# An antibody Fv against peptidyl-tRNA hydrolase, substitution by substitution

Let us begin with an aspartate. It sat in a short loop between two strands of our target, peptidyl-tRNA hydrolase from Rhabditina, and both chains of the starting antibody reached for it.

Here was the target: MSTPSSSLVMYIILRRDLISALNWPVGAVATQAAHAATAALWTFREDAETIKYMEDMDNMHKVTLGVDSEAELDAAREKLEKKNLLHRVWVEDGMRVAIALKPYPKNTAKDATRQLKLF

And here was the starting Fv: VH: EVQLVESGGGVVQPGRSLRLSCAASGFTFSKLDMHWVRQAPGKGLEWVAVIRAKRGRKYYADSVKGRFTISRDNSKSTLYLQMNNLRAEDTAVYYCAREYEIESGGQIIPVNEMGYWGQGTLVTVSS VL: QSVLTQPPSVSAAPGQKVTISCSGSSSNIGGSFVSWYQQLPGTAPKLLIYDNNKRPSGIPDRFSGSKSGTSATLGITGLQTGDEADYYCGTYDSSAKVYVFGGGTKLTVL

The two are predicted to dock like this:
Amino acid sequence: MSTPSSSLVMYIILRRDLISALNWPVGAVATQAAHAATAALWTFREDAETIKYMEDMDNMHKVTLGVDSEAELDAAREKLEKKNLLHRVWVEDGMRVAIALKPYPKNTAKDATRQLKLF
Amino acid sequence: EVQLVESGGGVVQPGRSLRLSCAASGFTFSKLDMHWVRQAPGKGLEWVAVIRAKRGRKYYADSVKGRFTISRDNSKSTLYLQMNNLRAEDTAVYYCAREYEIESGGQIIPVNEMGYWGQGTLVTVSS
Amino acid sequence: QSVLTQPPSVSAAPGQKVTISCSGSSSNIGGSFVSWYQQLPGTAPKLLIYDNNKRPSGIPDRFSGSKSGTSATLGITGLQTGDEADYYCGTYDSSAKVYVFGGGTKLTVL
Repeated sequence: MSTPSSSLVMYIILRRDLISALNWPVGAVATQAAHAATAALWTFREDAETIKYMEDMDNMHKVTLGVDSEAELDAAREKLEKKNLLHRVWVEDGMRVAIALKPYPKNTAKDATRQLKLF
Repeated sequence: EVQLVESGGGVVQPGRSLRLSCAASGFTFSKLDMHWVRQAPGKGLEWVAVIRAKRGRKYYADSVKGRFTISRDNSKSTLYLQMNNLRAEDTAVYYCAREYEIESGGQIIPVNEMGYWGQGTLVTVSS
Repeated sequence: QSVLTQPPSVSAAPGQKVTISCSGSSSNIGGSFVSWYQQLPGTAPKLLIYDNNKRPSGIPDRFSGSKSGTSATLGITGLQTGDEADYYCGTYDSSAKVYVFGGGTKLTVL
């Protein structure tokens, strides 16, 4: 029994301080999320949940969560690593700026992400 | 094994130019940011420049902006520093350095700290 | 005048503990990871601590790092004569997109 594609979600974790502290244009920050998500989908393209998620392109649900520093982003990465949640880190200008998880059922990543708020 | 070997240092008069090279081996050169760092005799470290692997963006310390150009030739695994209009205060040992890497979930993630250093090449600017 | 301020020198006896401070600003230490570098006499620098408090492979756990606000600290316990070196903090200034070092601290083991 496979999970319906409509219940699969990609979580993205993105640094708010790119805007608030580094004064990046909003479009550049949005592009970092796109980089991370694209990299995760391609890296994990043979994973069954990624395949199912991509079969229904009109319902590719994503949630972008925020952190306020590179250190908070890397702490989130460490939690994902400990929970064996598949993810990609995007590096831009020498900084870790975004993380995207592969598509998972909505509650699978909950313990690793529940303390983070929407971007 | 990561190895970085600088060359091209020497004695030059003020106002002249030099080009430094750093031959790299033991890693995929094209995927990693590379730095130049210098150290004047008896002084501390001064960061000079970086060239990013992605998009080839270049950043410089204010002390060298407009006079120095960092570049790389990925086909030769070589980093360069073109130093123009040299001044006495540019006298230093010049190190090339490569960024450090960590591993997470099968991904090798470069981090913006200088994990590997060459042994340096001396540049002396005097009249 | 380095961007990051370190004491010029510190000293302690073998077996003792020493700390080396590094003070900066919100645009560098406050917002970016801090690294520490060891430079033994006559040699190139070596990465000692990355990401504020993590050790590269091969660095013994008697070396530690921490960061609070705009300040960072390198701790060295169980001092050995081979620890005599210059120590530099470094961090990225992400707004200026440049890297900066402290002025360095000479450690003497008496």

Nothing was measured: the structures were predicted, and every verdict on binding came from scoring their interfaces. I will mark antibody residues VH or VL and leave the target's unmarked, numbering each chain sequentially rather than by an antibody scheme.

Our aspartate, Asp93, met CDR-H2 and CDR-L3. CDR-H3 lay along the strand carrying Val89 and reached the helix bearing Arg77 and Glu81, while both chains touched Arg96. Each mutant was built on and compared with the best design so far, the reference.

## VH K54F/Q107L

With VH K54F/Q107L, predicted affinity fell sharply. In the reference, VH Lys54 and VH Gln107 had hydrogen-bonded to the backbone of Val91 and Val89, respectively. Phenylalanine and leucine side chains offered no such bonds, a plausible cause, although the mutant could not be placed reliably on the target.

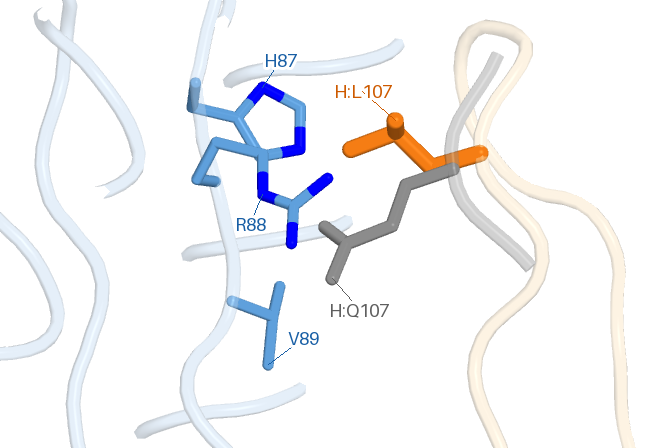
VH Q107L is overlaid on the reference pose near His87, Arg88 and Val89, with the old side chain gray, the new one orange and target residues blue. In every panel, a dashed line is a polar contact in that particular model; the discussion ignores those that don't recur across predictions.

## VH K54D/S104Q/P110Y

VH K54D/S104Q/P110Y was far inferior by the score. VH Asp54 lost the bond to Val91. VH Ser104 had hydrogen-bonded to Arg77, Glu81 and His87, of which glutamine kept only Arg77, and VH Tyr110 merely grazed Val91 and Gly94. Both mutants so far had removed VH Lys54, suggesting, without isolating, a need for a hydrogen-bond donor there.

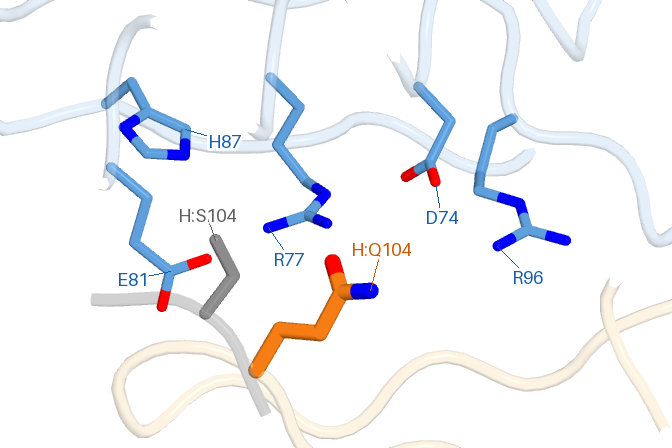
VH S104Q is shown with the target's Arg77, Glu81 and His87.

## VH R52K/Y59E and VL Y92L

Computed binding went down steeply for VH R52K/Y59E with VL Y92L. All the original residues had hydrogen-bonded to Asp93, at its side chain or backbone, and no replacement did. The shorter side chains probably left that loop unsupported, and glutamate was an unlikely partner for an aspartate.

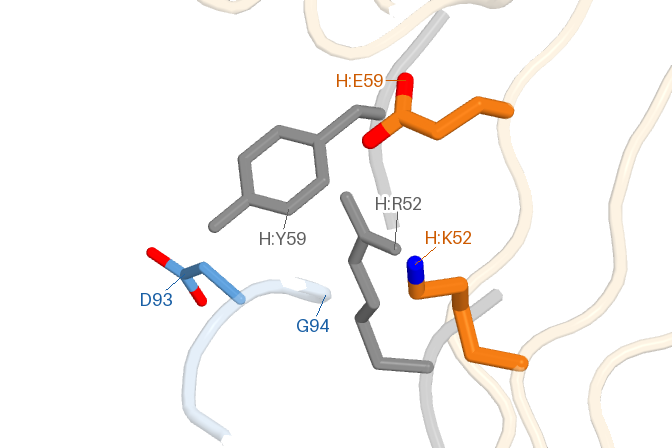
VH R52K/Y59E is shown with the target's Asp93 and Gly94.

## VH I102P and VL D51G/Y92H

Combining VH I102P with VL D51G/Y92H brought a large fall in predicted affinity. VL Asp51 had formed a salt bridge with Arg96, VL Tyr92 had engaged Asp93 and Met95, and VH Ile102 had only brushed the target. Glycine removed the charge, and proline may have bent CDR-H3, but without a trustworthy pose the cause stayed open.

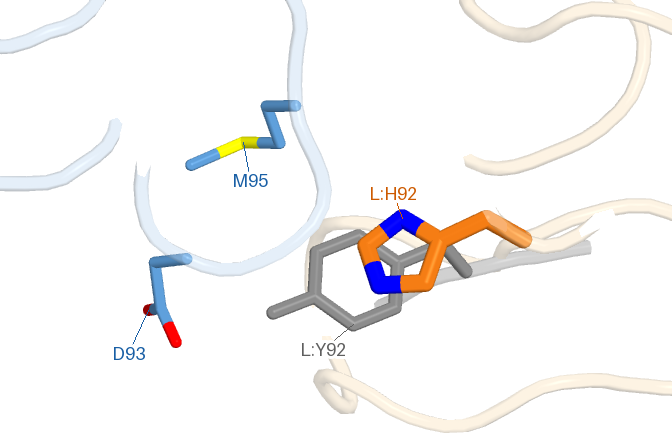
VL Y92H appears with the target's Asp93 and Met95.

## VH Y59F/Q107V

By the score, VH Y59F/Q107V was inferior. Lacking the hydroxyl, VH Phe59 no longer bonded to Asp93. VH Val107 still rested against Arg88 but gave up Val89, including its backbone hydrogen bond. Either lost polar group could have mattered, and the starting design remained the reference.

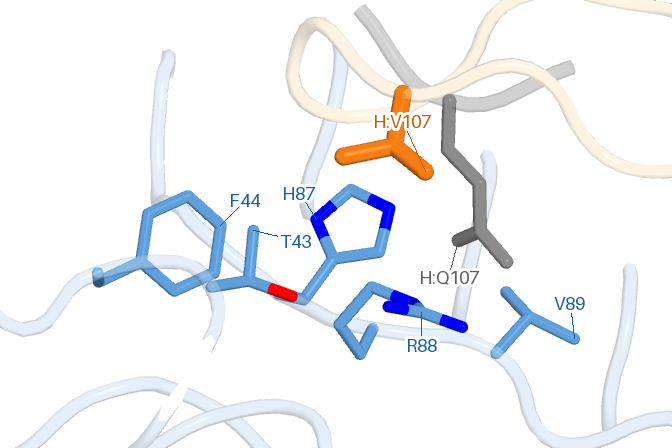
VH Q107V appears with the target's His87, Arg88 and Val89.

## VH G105L and VL Y92L

Predicted affinity rose with VH G105L and VL Y92L, and this mutant became the reference. VH Gly105 had offered Glu81 a backbone hydrogen bond; leucine instead lay against Glu81, Asn84 and Leu86. VL Leu92 kept Met95 while losing the bond to Asp93. Elsewhere, VH Pro110 settled onto Val91, and VH Ser104 let go of Glu81 and His87. Newly buried nonpolar surface probably outweighed the lost bonds, though neither substitution was tested alone.

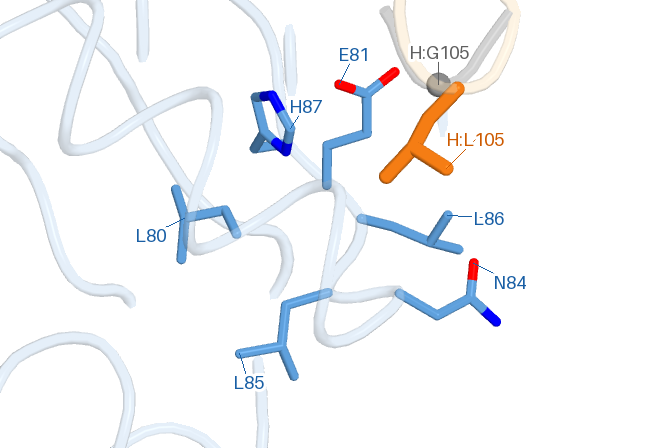
VH G105L is drawn with the target's Glu81, Asn84 and Leu86.

## VH D33T/Y59T and VL K97L

For VH D33T/Y59T with VL K97L, computed binding went down. VL Leu97 still touched Asp93 but could not replace the lysine's salt bridge, and neither threonine held a stable contact. VH Arg52 also lost its bond to Asp93, and VH Arg57 its bridge to Glu92. This acidic patch seemed to miss its polar partners.

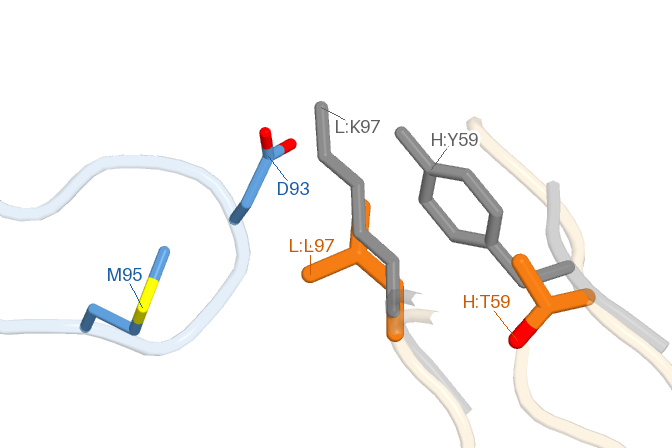
VL K97L and VH Y59T are drawn with the target's Asp93 and Met95.

## VH S104Y/L105F and VL F33I

VH S104Y/L105F with VL F33I proved greatly inferior by the score. VH Tyr104 traded the Arg77 hydrogen bond for contact with Glu81 and His87, while VH Phe105 kept Asn84 and Leu86 but lost Glu81. VL Phe33 had covered Glu70, Ala71, Asp74 and Arg96; isoleucine reached only Glu70. CDR-H3 also lost packing against Arg96, so perhaps the bulkier tip had shifted the loop.

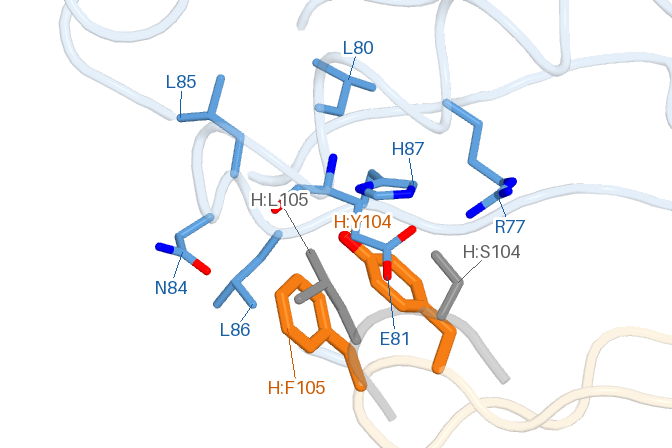
VH S104Y/L105F is shown with the target's Arg77, Glu81, Asn84, Leu86 and His87.

## VH R52Y and VL Y99H

Predicted affinity held roughly steady with VH R52Y and VL Y99H, and neither was carried forward. VH Tyr52 preserved the arginine's bond to the Asp93 backbone and added contact with Gly94, so hydrogen bonding may have mattered more than charge here. VL position 99 had no lasting contact either way. Notice that VH Tyr59 lost its hold on Asp93 at no net cost.

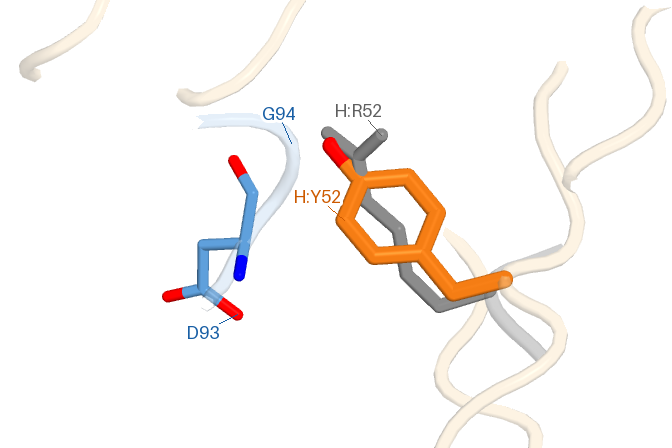
VH R52Y is shown with the target's Asp93 and Gly94.

## VH R55Q/V111Y

Computed binding went a long way down with VH R55Q/V111Y. VH Tyr111 kept the valine's packing against Arg96 and added hydrogen bonds to Asp74 and Arg77. However, VH Gln55 lost the arginine's salt bridge to Glu92, and packing contacts with Trp90, Asp93 and Arg77 disappeared elsewhere. The missing charge, the larger ring or both may have outweighed the new bonds.

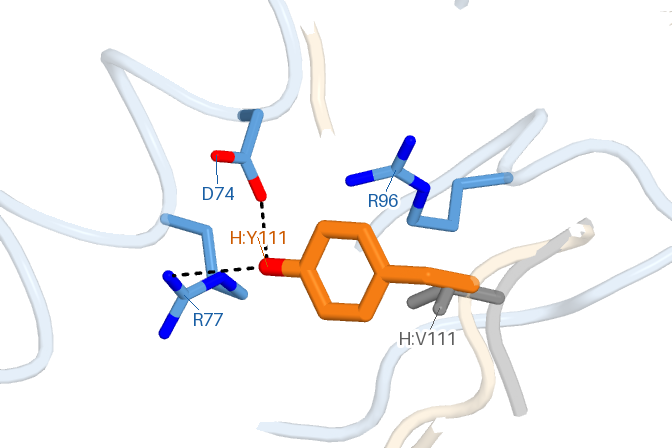
VH V111Y appears with the target's Asp74, Arg77 and Arg96.

## VH D33S/I102L/L105R

The score placed VH D33S/I102L/L105R as inferior to the reference. VH positions 33 and 102 were marginal to the interface before and after. The clearest change was that VH Arg105 exchanged the leucine's packing against Glu81, Asn84 and Leu86 for a hydrogen bond to Asn84. Despite the nearby glutamate, the patch apparently preferred nonpolar cover to positive charge.

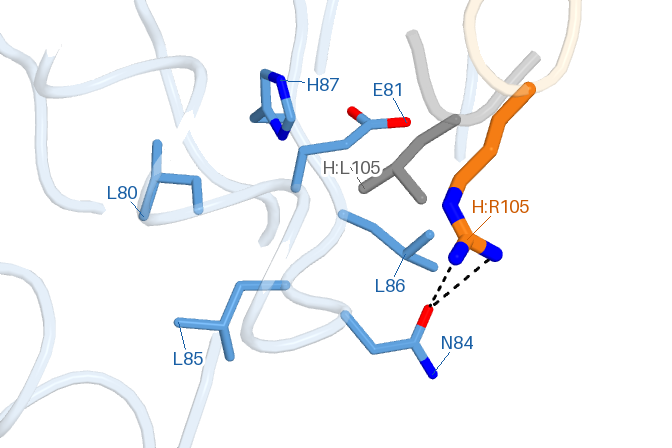
VH L105R appears with the target's Glu81, Asn84 and Leu86.

## VL G31L/S94A/S95I

With VL G31L/S94A/S95I, computed binding went up, giving us a new reference. Where VL Gly31 had made no stable contact, leucine reached Ala21 and Leu22. VL Ile95 packed against Leu22, which serine had only skimmed, and VL Ala94 maintained contact there. The likely gain was burial of this hydrophobic helix surface, with credit going to the set as a whole.

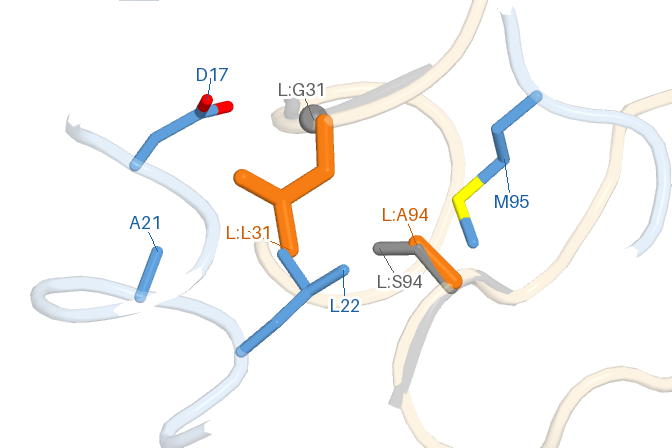
VL G31L/S94A is drawn with the target's Ala21, Leu22 and Met95.

## VH I109W and VL A94Y

Predicted affinity fell heavily for VH I109W with VL A94Y. VH Ile109 had lain against Val89 and Arg96; tryptophan swapped Arg96 for Arg77. VL Tyr94 kept Leu22 and added Met95 and a hydrogen bond to Glu70. Meanwhile, VH Gln107 lost Val89 and VL Leu31 lost Leu22, suggesting that the large rings had displaced their neighbours.

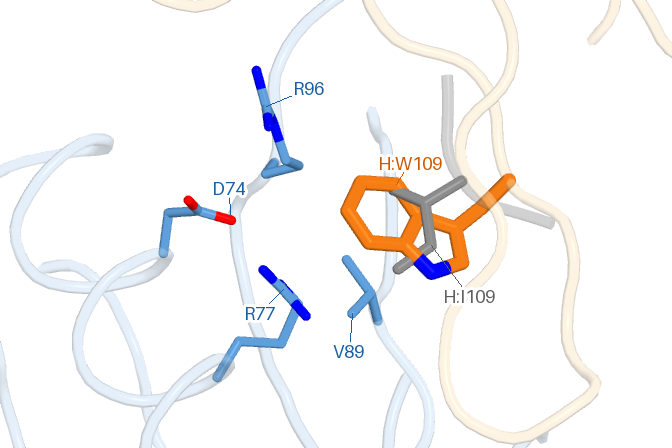
VH I109W is drawn with the target's Arg77, Val89 and Arg96.

## VH R57I/S104A and VL L31G

VH R57I/S104A with VL L31G came out inferior by the score. VH Ile57 lost the salt bridges to Glu92 and Asp93, VH Ala104 the hydrogen bonds to Arg77 and Glu81, and VL Gly31 the packing against Ala21 and Leu22. Each removed chemistry that matched its patch, so the cost could not be apportioned.

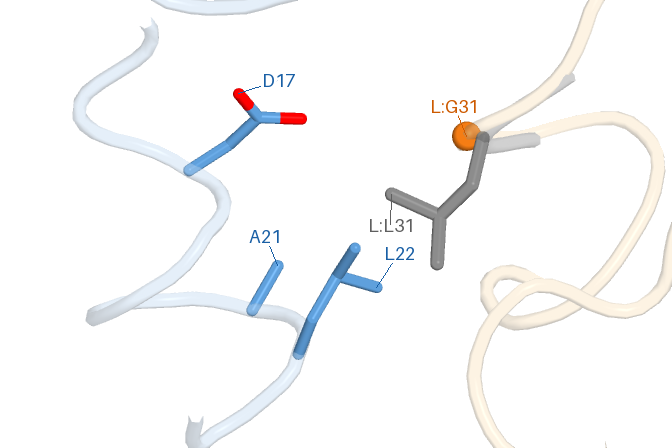
VL L31G is shown with the target's Asp17, Ala21 and Leu22.

## VH L105G/P110Y and VL A94S

Computed binding went down with VH L105G/P110Y and VL A94S. VH Gly105 regained its backbone bond to Glu81 but surrendered the leucine's packing. VH Tyr110 made only glancing contact with Val91, where proline had sat closely, and VL Ser94 kept Leu22. The thinner CDR-H3 packing looked the likelier cause.

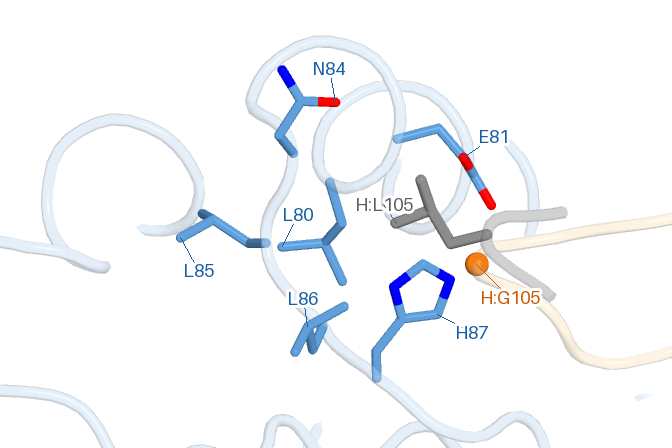
VH L105G is shown with the target's Glu81, Asn84 and Leu86.

## VH L105G and VL A94T

Pairing VH L105G with VL A94T made predicted affinity fall. Glycine again exchanged packing around Leu86 for the backbone bond to Glu81. VL Thr94 kept Leu22 and added Met95, though VL Lys97 lost its packing against Asp93. With VH Pro110 retained, this strengthened the case for VH Leu105 without quite isolating it.

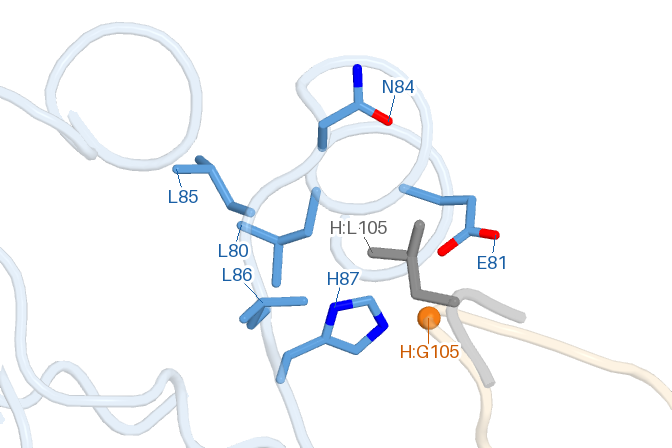
VH L105G appears beside the target's stretch from Leu80 to His87.

## The design with VH G105L and VL G31L/Y92L/S94A/S95I

The best design overall carried VH G105L and VL G31L/Y92L/S94A/S95I. It was far superior to the start by the score, and its interface was predicted with confidence.

Here was its sequence: VH: EVQLVESGGGVVQPGRSLRLSCAASGFTFSKLDMHWVRQAPGKGLEWVAVIRAKRGRKYYADSVKGRFTISRDNSKSTLYLQMNNLRAEDTAVYYCAREYEIESLGQIIPVNEMGYWGQGTLVTVSS VL: QSVLTQPPSVSAAPGQKVTISCSGSSSNIGLSFVSWYQQLPGTAPKLLIYDNNKRPSGIPDRFSGSKSGTSATLGITGLQTGDEADYYCGTLDAIAKVYVFGGGTKLTVL

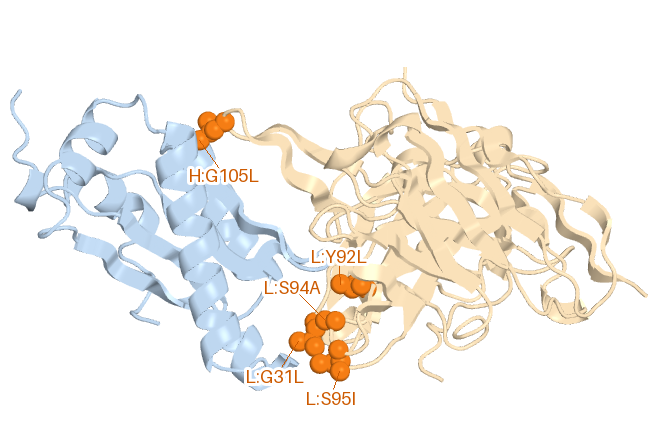
The whole final complex is shown with the target pale blue, the binder pale orange and the side chains that differ from the start as orange spheres.

So what did this target want? Because substitutions always came in groups, the answers remained inferences. Around Glu92 and Asp93, the predictions favored positive charge from VH Arg55, VH Arg57 and VL Lys97, with a hydrogen-bond donor at VH position 52. Along the backbone of Val89 and Val91, they favored the donors VH Gln107 and VH Lys54, and beside Arg77, the small, polar VH Ser104. Arg96 was best enclosed by VH Ile109, VH Val111 and the ring of VL Phe33, with VL Asp51 answering its charge.

At the edges, the predictions favored aliphatic side chains: VH Leu105 against Leu86, and VL Leu31 and VL Ile95 against Leu22, with VL Leu92 accommodated at Met95. They went against designs that stripped partners from the acidic patch or the strand backbone, or that put large aromatics at VH positions 104, 109, 110 and 111 or VL position 94. Above all, they favored covering the hydrophobic edges while keeping most of the polar centre in place.